# Mutating a minibinder against a DUF1858 protein

The target is a DUF1858 domain-containing protein from the Parcubacteria group.

Target sequence: MTIKKSKLKNKITKDMLLGNIAQQYPEVGEFLKEAYGLQCIGCFANVIDSFEAGMRVHGYKDKDITMALKLVNALL

Starting binder sequence: PKKVNVTVEYILGDEVKTVTLTVDVDDIVEAAVDLILQLDKGKGFKITVDEPDDEVEAAVRRIKALIKLKQKKLQ

Backbone model:
């Protein structure tokens, strides 16, 4: 039995591909570009980069990645 | 840890409300988002921080982006 409310249904996880996230949730792609400066999200050229990998390429670390996941899921 | 004052100004009904939080710089985004979600009937959120530096400005940008996109959903 799972419960928690500290976290949404985990619709977006760190292992999901950025290209798939942006296709399925265009507003999340816009958010990541504005909030975290992930410029290539708008182009989706790196569809094989996971959320975590894309964030690390831009210099973000574990704390930033965890917060970004919290925010994108709050946006949904 | 460095502490900053985050001021949230918003409209609830016909009244303008102001709330100020003193939080660690590392907690700005989480604290502001938690407050804004708690004020789910408020609107017109404006966020001001008293000691801007690169980290604080980045945090404010993230909060503003979240608010903008959630408000767009209401239109």
């Amino acid at each position: 039995m799972t419960i928690k409310k500290s976290k949404l249904k985990n619709k977006i996880t760190k292992d999901m591909l950025l290209g798939n996230i942006a296709q399925q949730y265009p507003e999340v792609g816009e958010f990541l570009k504005e909030a975290y400066g992930l410029q290539c999200i708008g182009c989706f050229a790196n569809v094989i980069d996971s959320f975590e990998a894309g964030m690390r390429v831009h210099g973000y670390k574990d704390k930033d990645i965890t917060m970004a996941l919290k925010l994108v899921n709050a946006l949904l | 840890p460095k502490k900053v004052n985050v001021t949230v100004e918003y409209i609830l009904g016909d009244e303008v409300k102001t709330v100020t939080l003193t939080v660690d710089v590392d907690d700005i985004v989480e604290a502001a988002v938690d407050l804004i979600l708690q004020l789910d009937k408020g609107k017109g959120f404006k966020i001001t921080v008293d000691e801007p530096d690169d980290e604080v400005e980045a945090a404010v940008r993230r909060i503003k982006a979240l608010i903008k996109l959630k408000q767009k959903k209401l239109q």

All structures here, and all gains, losses and ties in binding, are computed rather than measured.

## Ala65→Asp

Is the Ala65→Asp variant a stronger binder than the starting design?

Result: No, it is predicted to be weaker. Ala65, on the binder's second helix, rests against target Phe31 and Ala35, whereas the variant cannot be placed reliably. Burying a charge on this nonpolar patch is probably costly. The starting sequence remains the working design.

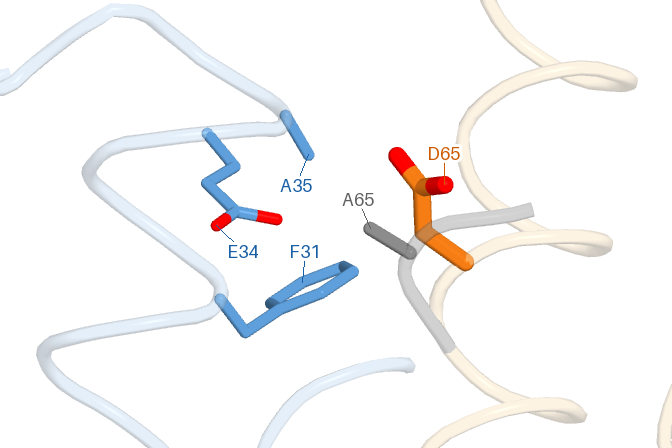
Ala65→Asp, with the old side chain gray, the new one orange, and target Phe31, Glu34 and Ala35 blue. In every panel, a dashed line is a polar contact in that particular model; only those that persist from model to model count as bonds in the text.

## Arg61→Lys, Arg62→Met

Which direction does binding move with Arg61→Lys and Arg62→Met?

Result: Sharply downward, in the prediction. On the second helix, Arg61 touches target Glu34, while Arg62 lies against target Ala35 and Tyr36 and hydrogen-bonds to that alanine's backbone. The variant has no dependable modelled complex to show which mutation matters.

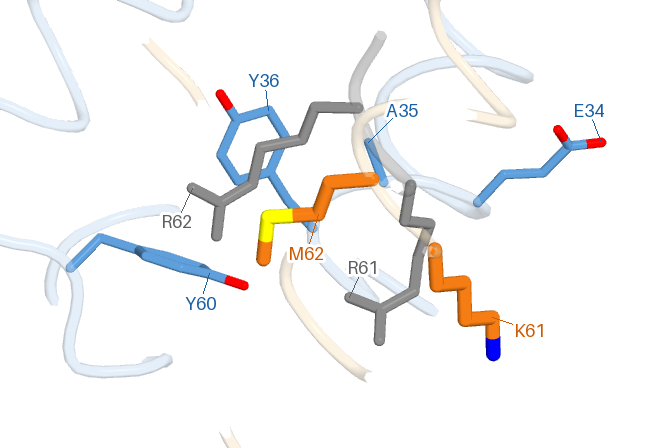
Arg61→Lys and Arg62→Met beside target Glu34, Ala35, Tyr36 and Tyr60.

## Val29→Thr, Glu30→Val, Lys73→Arg

Is this triple variant a weaker or stronger partner for the target?

Result: Weaker, the model suggests. On the first helix, Thr29 keeps valine's contacts with target Met67 and Leu71, but Val30 loses the salt bridge to target Lys70. Binder Arg62 also loses its hydrogen bond. Arg73 gains a salt bridge to target Glu27 and a hydrogen bond to target Leu75's backbone, apparently too little compensation.

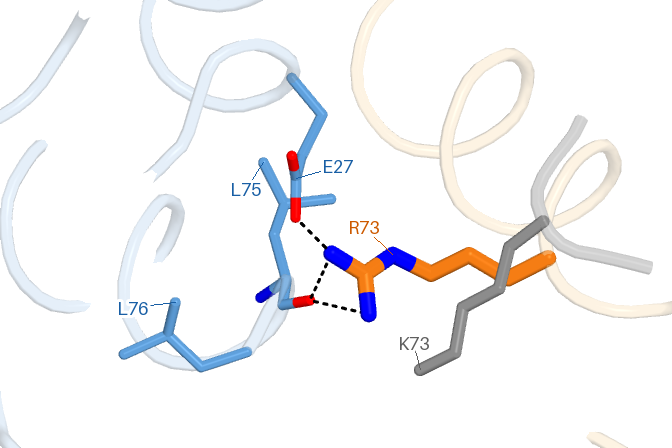
Lys73→Arg beside target Glu27, Leu75 and Leu76.

## Val29→Ala, Arg62→Ile, Leu69→Asp

Do these mutations make a stronger binder than the working design?

Result: No, predicted binding weakens, and the binder's placement becomes uncertain. Leu69, on the second helix, normally covers target Phe31 and Leu75. Aspartate suits that greasy surface poorly, though the other mutations may contribute.

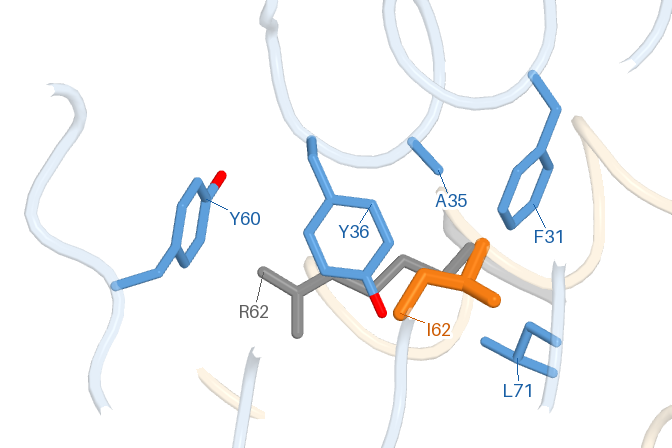
Arg62→Ile among target Phe31, Ala35, Tyr36, Tyr60 and Leu71.

## Ala65→Phe, Lys70→Asp

Which way does binding move with Ala65→Phe and Lys70→Asp?

Result: Far downward, by computation, with no trustworthy arrangement of the partners. Phenylalanine may crowd target Phe31 and Ala35, where alanine fits. Binder Lys70 only grazes target Leu75, but its charge reversal could also matter.

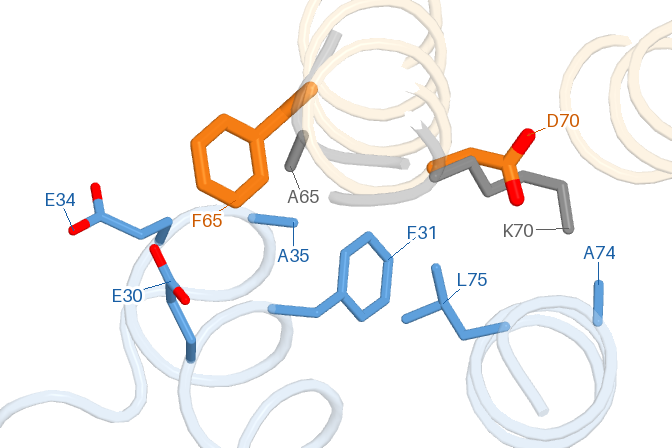
Ala65→Phe and Lys70→Asp near target Phe31, Ala35, Ala74 and Leu75.

## Glu30→Leu, Arg62→Asn

Do Glu30→Leu and Arg62→Asn make a weaker or stronger partner?

Result: Much weaker, according to the prediction, which yields no convincing complex. Leucine cannot keep glutamate's salt bridge to target Lys70, and polar asparagine may cover target Ala35 and Tyr36 less well than arginine does.

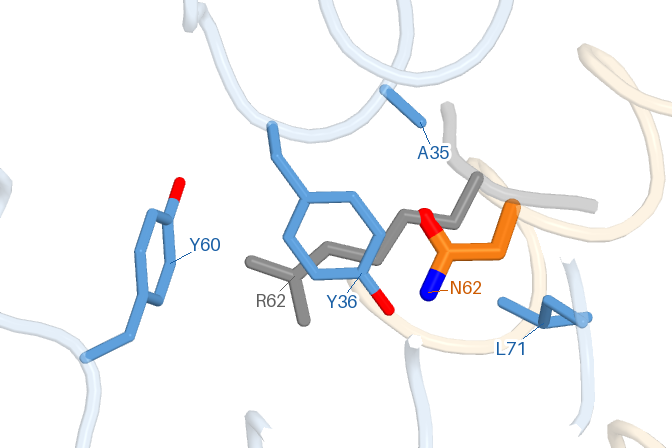
Arg62→Asn beside target Ala35, Tyr36, Tyr60 and Leu71.

## Arg62→Trp, Ala65→Ile

Is the variant with Arg62→Trp and Ala65→Ile stronger than the working design?

Result: No, it is expected to bind more weakly. Both original residues touch target Ala35, so bulky replacements may crowd that spot. The modelled geometry is too uncertain to confirm this.

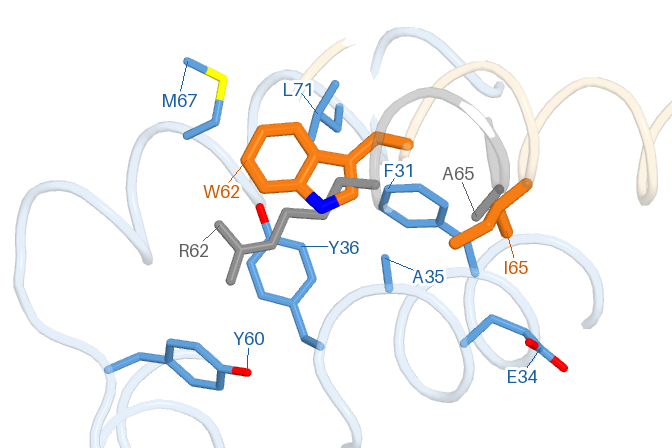
Arg62→Trp and Ala65→Ile near target Phe31, Ala35 and Tyr36.

## Val29→Asn, Arg62→Ala

Where does binding go with Val29→Asn and Arg62→Ala?

Result: Downward, in the model, and the binder finds no clear position. Alanine probably gives up arginine's coverage of target Tyr36, while asparagine replaces a nonpolar contact with target Met67 and Leu71. Their effects cannot be separated here.

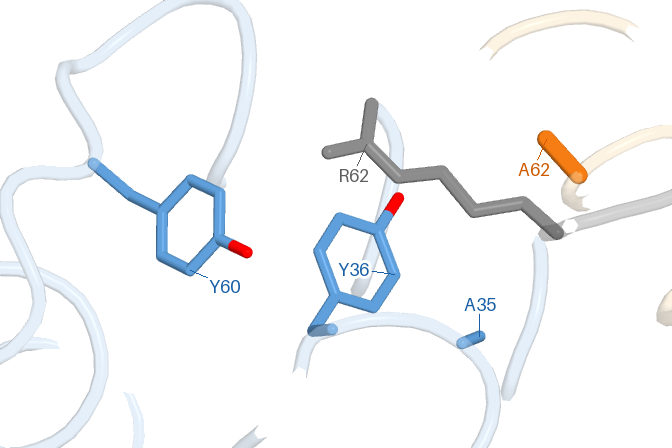
Arg62→Ala, overlaid on the working design's pose, with target Ala35, Tyr36 and Tyr60.

## Lys68→Tyr

Is the Lys68→Tyr variant a weaker or stronger partner?

Result: Apparently neither, as predicted binding is similar. On the second helix, tyrosine only brushes target Glu34, where lysine forms a salt bridge. Binder Val33 loses target Leu71, but binder Lys73 gains a bridge to target Glu27, perhaps compensating. The working design is unchanged.

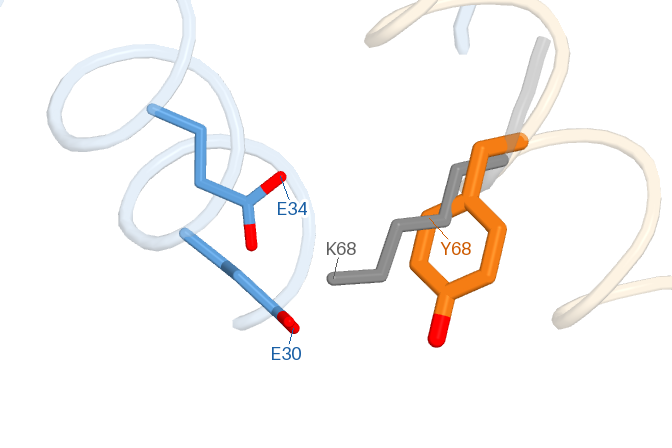
Lys68→Tyr beside target Glu30 and Glu34.

## Val33→Leu

Is the Val33→Leu variant a stronger binder than the working design?

Result: Yes, it is predicted to be far stronger. Valine, on the first helix, touches target Leu71, while leucine also reaches target Lys70. The longer side chain probably fills the space between the helices better, and leucine also favors helical structure. Binder Lys73 gains contacts with target Glu27 and Leu76. Leu33 joins the working design.

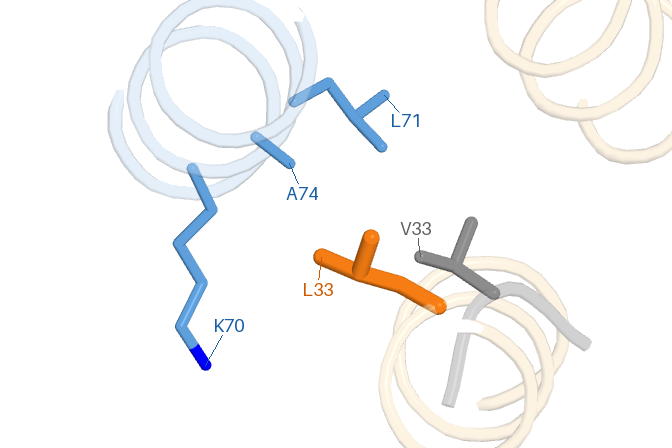
Val33→Leu beside target Lys70, Leu71 and Ala74.

## Leu39→Val

Which direction does binding move with Leu39→Val?

Result: Nowhere; the prediction stays about flat. Neither residue at this binder loop position contacts the target consistently, which may explain the tie, although binder Lys73 loses target Leu76. The mutation is not kept.

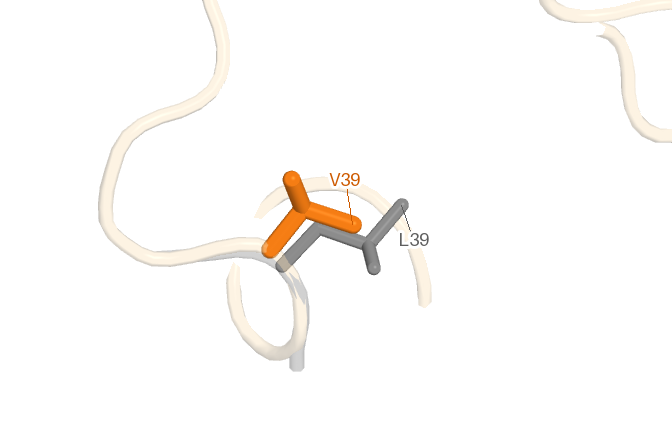
Leu39→Val, with no target residue near enough to draw.

## Val29→Glu, Arg62→Pro

Do Val29→Glu and Arg62→Pro make a weaker or stronger partner?

Result: Weaker, the computation suggests. Glu29 keeps target Met67 but loses target Leu71 and approaches target Asp64, probably causing repulsion. Pro62 touches target Tyr36 without arginine's hydrogen bond. Binder Leu66 and Lys70 also lose contacts.

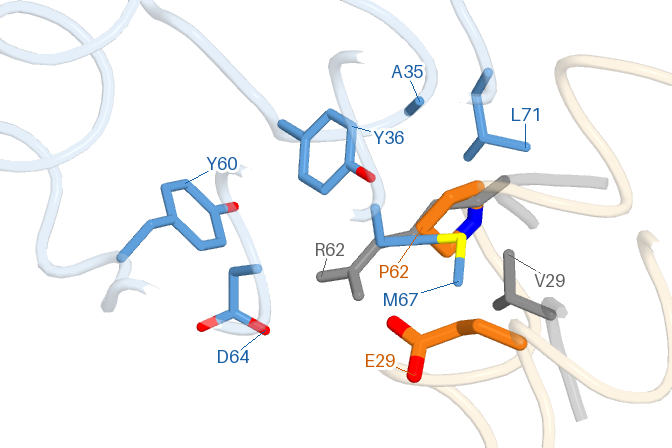
Val29→Glu and Arg62→Pro near target Tyr36, Asp64, Met67 and Leu71.

## Ile63→Leu, Ala65→Arg

Is the variant with Ile63→Leu and Ala65→Arg stronger than the working design?

Result: No, predicted binding is far weaker. Arg65 forms salt bridges with target Glu30 and Glu34 but leaves target Ala35, and binder Lys68 loses its own bridge. Binder position 63 loses a marginal contact with target Leu71, and binder Glu30 and Leu33 lose packing. Arginine's bulk may unsettle the interface.

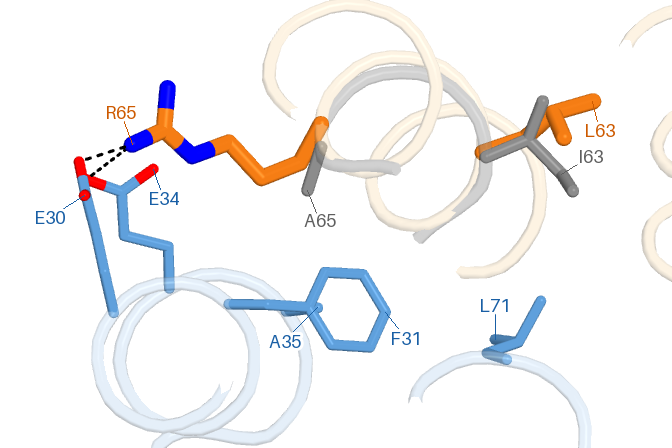
Ile63→Leu and Ala65→Arg near target Glu30, Phe31, Glu34 and Leu71.

## Arg62→Pro, Lys68→Arg

Which way does binding move with Arg62→Pro and Lys68→Arg?

Result: Upward, in the prediction. Proline gives up the hydrogen bond but nestles against target Ala35 and Tyr36. Arg68 bridges to target Glu30 as well as Glu34, and binder Arg61 gains packing, although binder Glu30 loses its salt bridge. The earlier setback with proline may therefore stem from Glu29. Both mutations enter the working design.

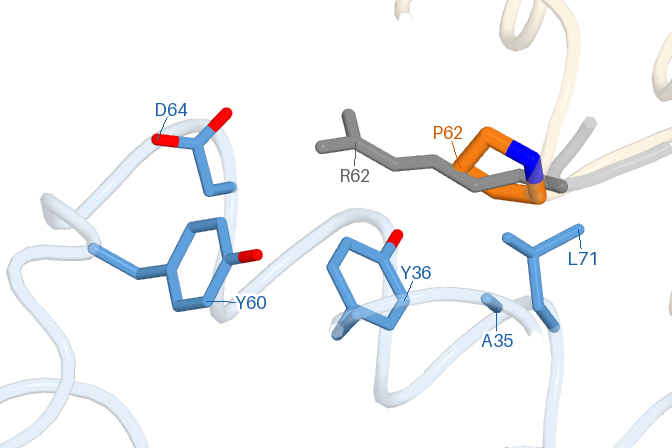
Arg62→Pro near target Ala35, Tyr36 and Tyr60.

## Ala65→Val, Ile67→Met

Do Ala65→Val and Ile67→Met make a weaker or stronger partner?

Result: Weaker, as modelled. Valine retains alanine's contacts with target Phe31, Glu34 and Ala35, and binder position 67 makes no lasting contact either way. However, binder Arg61 loses target Glu34 and binder Pro62 loses target Ala35, suggesting a small shift of the second helix.

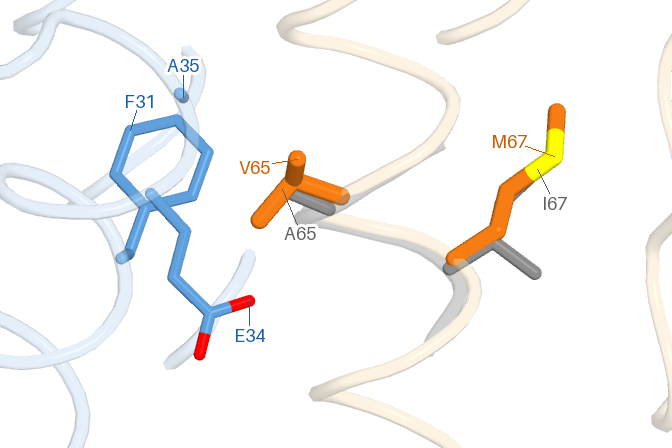
Ala65→Val and Ile67→Met with target Phe31, Glu34 and Ala35.

## Asp27→Ala, Arg61→Glu

Do Asp27→Ala and Arg61→Glu give a stronger binder than the working design?

Result: No, computed binding is weaker. Ala27 removes a first-helix salt bridge to target Lys63. Glu61 only skims target Glu34, a like charge, where arginine lies against both Glu34 and Ala35. Either loss could be responsible.

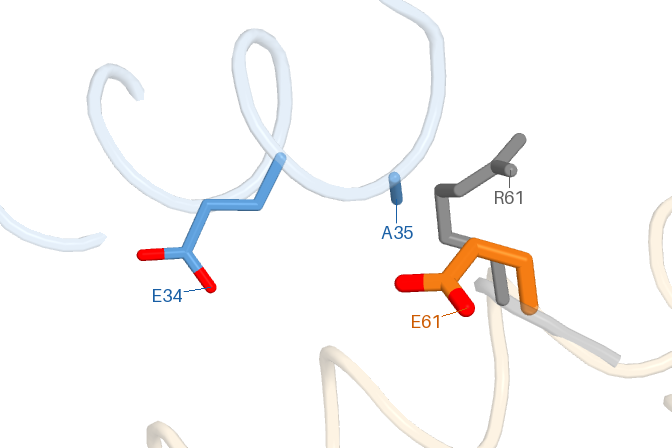
Arg61→Glu beside target Glu34 and Ala35.

## Pro62→Ala

Which direction does binding move with Pro62→Ala?

Result: Steeply downward, in the model. Alanine loses target Tyr36 and scarcely reaches target Phe31 and Ala35. Binder Arg61, Lys70 and Lys72 also lose contacts, suggesting that proline's ring helps seat the whole second helix.

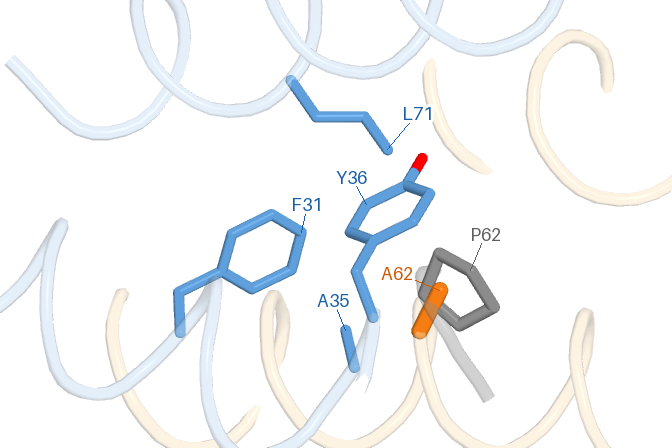
Pro62→Ala among target Phe31, Ala35, Tyr36 and Leu71.

## Leu33→Met, Leu69→Phe

Do Leu33→Met and Leu69→Phe make a weaker or stronger partner?

Result: Much weaker, the prediction indicates. Both keep the leucines' contacts, with Met33 adding target Lys70 and Phe69 adding target Glu34. Yet binder Lys70 loses its hydrogen bond to target Ala74's backbone, and binder Lys72 its bridge to target Glu30. The new shapes may push the second helix's end away.

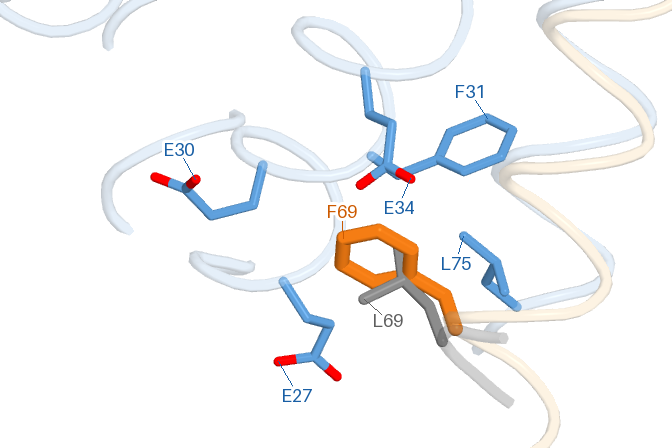
Leu69→Phe near target Glu30, Phe31, Glu34 and Leu75.

## Val29→Asn, Asp40→Arg, Ala65→Thr

Is this triple variant a stronger binder than the working design?

Result: Yes, it is predicted to be stronger. Asn29 keeps target Met67 but loses target Leu71, Thr65 retains alanine's partners, and loop position 40 still makes no stable contact. Binder Glu30 regains its bridge to target Lys70, but the contacts otherwise explain little. All three mutations are carried forward.

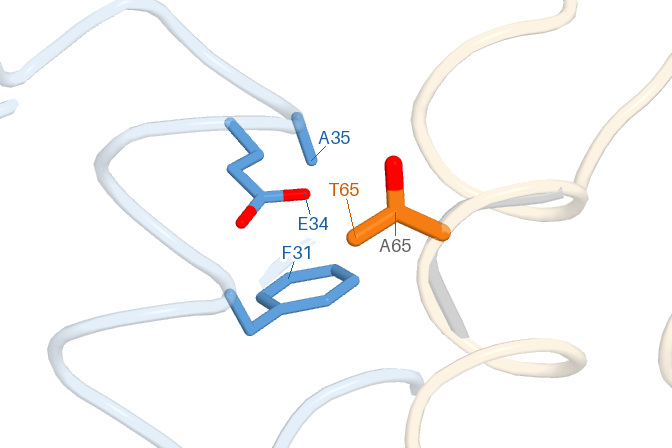
Ala65→Thr beside target Phe31, Glu34 and Ala35.

## The resulting design

The best design carries Val29→Asn, Val33→Leu, Asp40→Arg, Arg62→Pro, Ala65→Thr and Lys68→Arg. It has a confidently modelled interface and is predicted to bind far more strongly than the start.

Final sequence: PKKVNVTVEYILGDEVKTVTLTVDVDDINEAALDLILQLRKGKGFKITVDEPDDEVEAAVRPIKTLIRLKQKKLQ

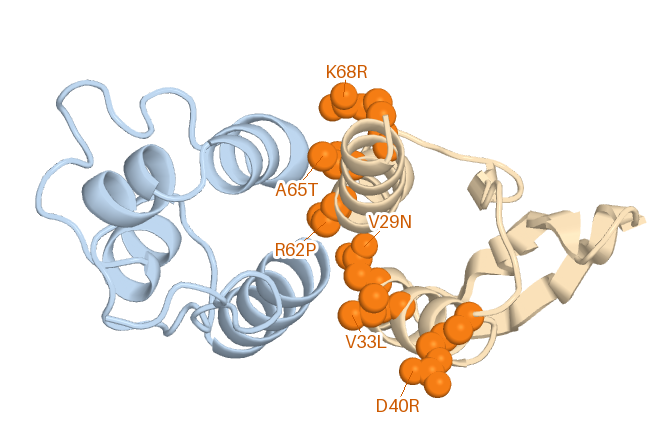
The final complex, with the target pale blue, the binder pale orange and the mutated side chains as orange spheres.

## What this target wants

The predictions favor two helices with closely fitted nonpolar side chains. The clearest evidence, from single mutations, supports binder Leu33 against target Lys70 and Leu71, and binder Pro62 against target Ala35 and Tyr36. Binder Leu66 and Leu69 complete the core over target Phe31, Leu71 and Leu75. Binder position 65 appears to need a small, uncharged residue, alanine or threonine.

Around this core, the models favor complementary charges. Binder Asp27 and Glu30 meet target Lys63 and Lys70, while binder Arg68, Lys72 and Lys73 meet target Glu34, Glu30 and Glu27.

In the binder, the predictions disfavor aspartate at 65 and alanine at 62. Combined mutations also caution, less directly, against bulk at 65 or 69 and acids at 29, 61 or 69. Added contacts seem to help little when they displace existing ones.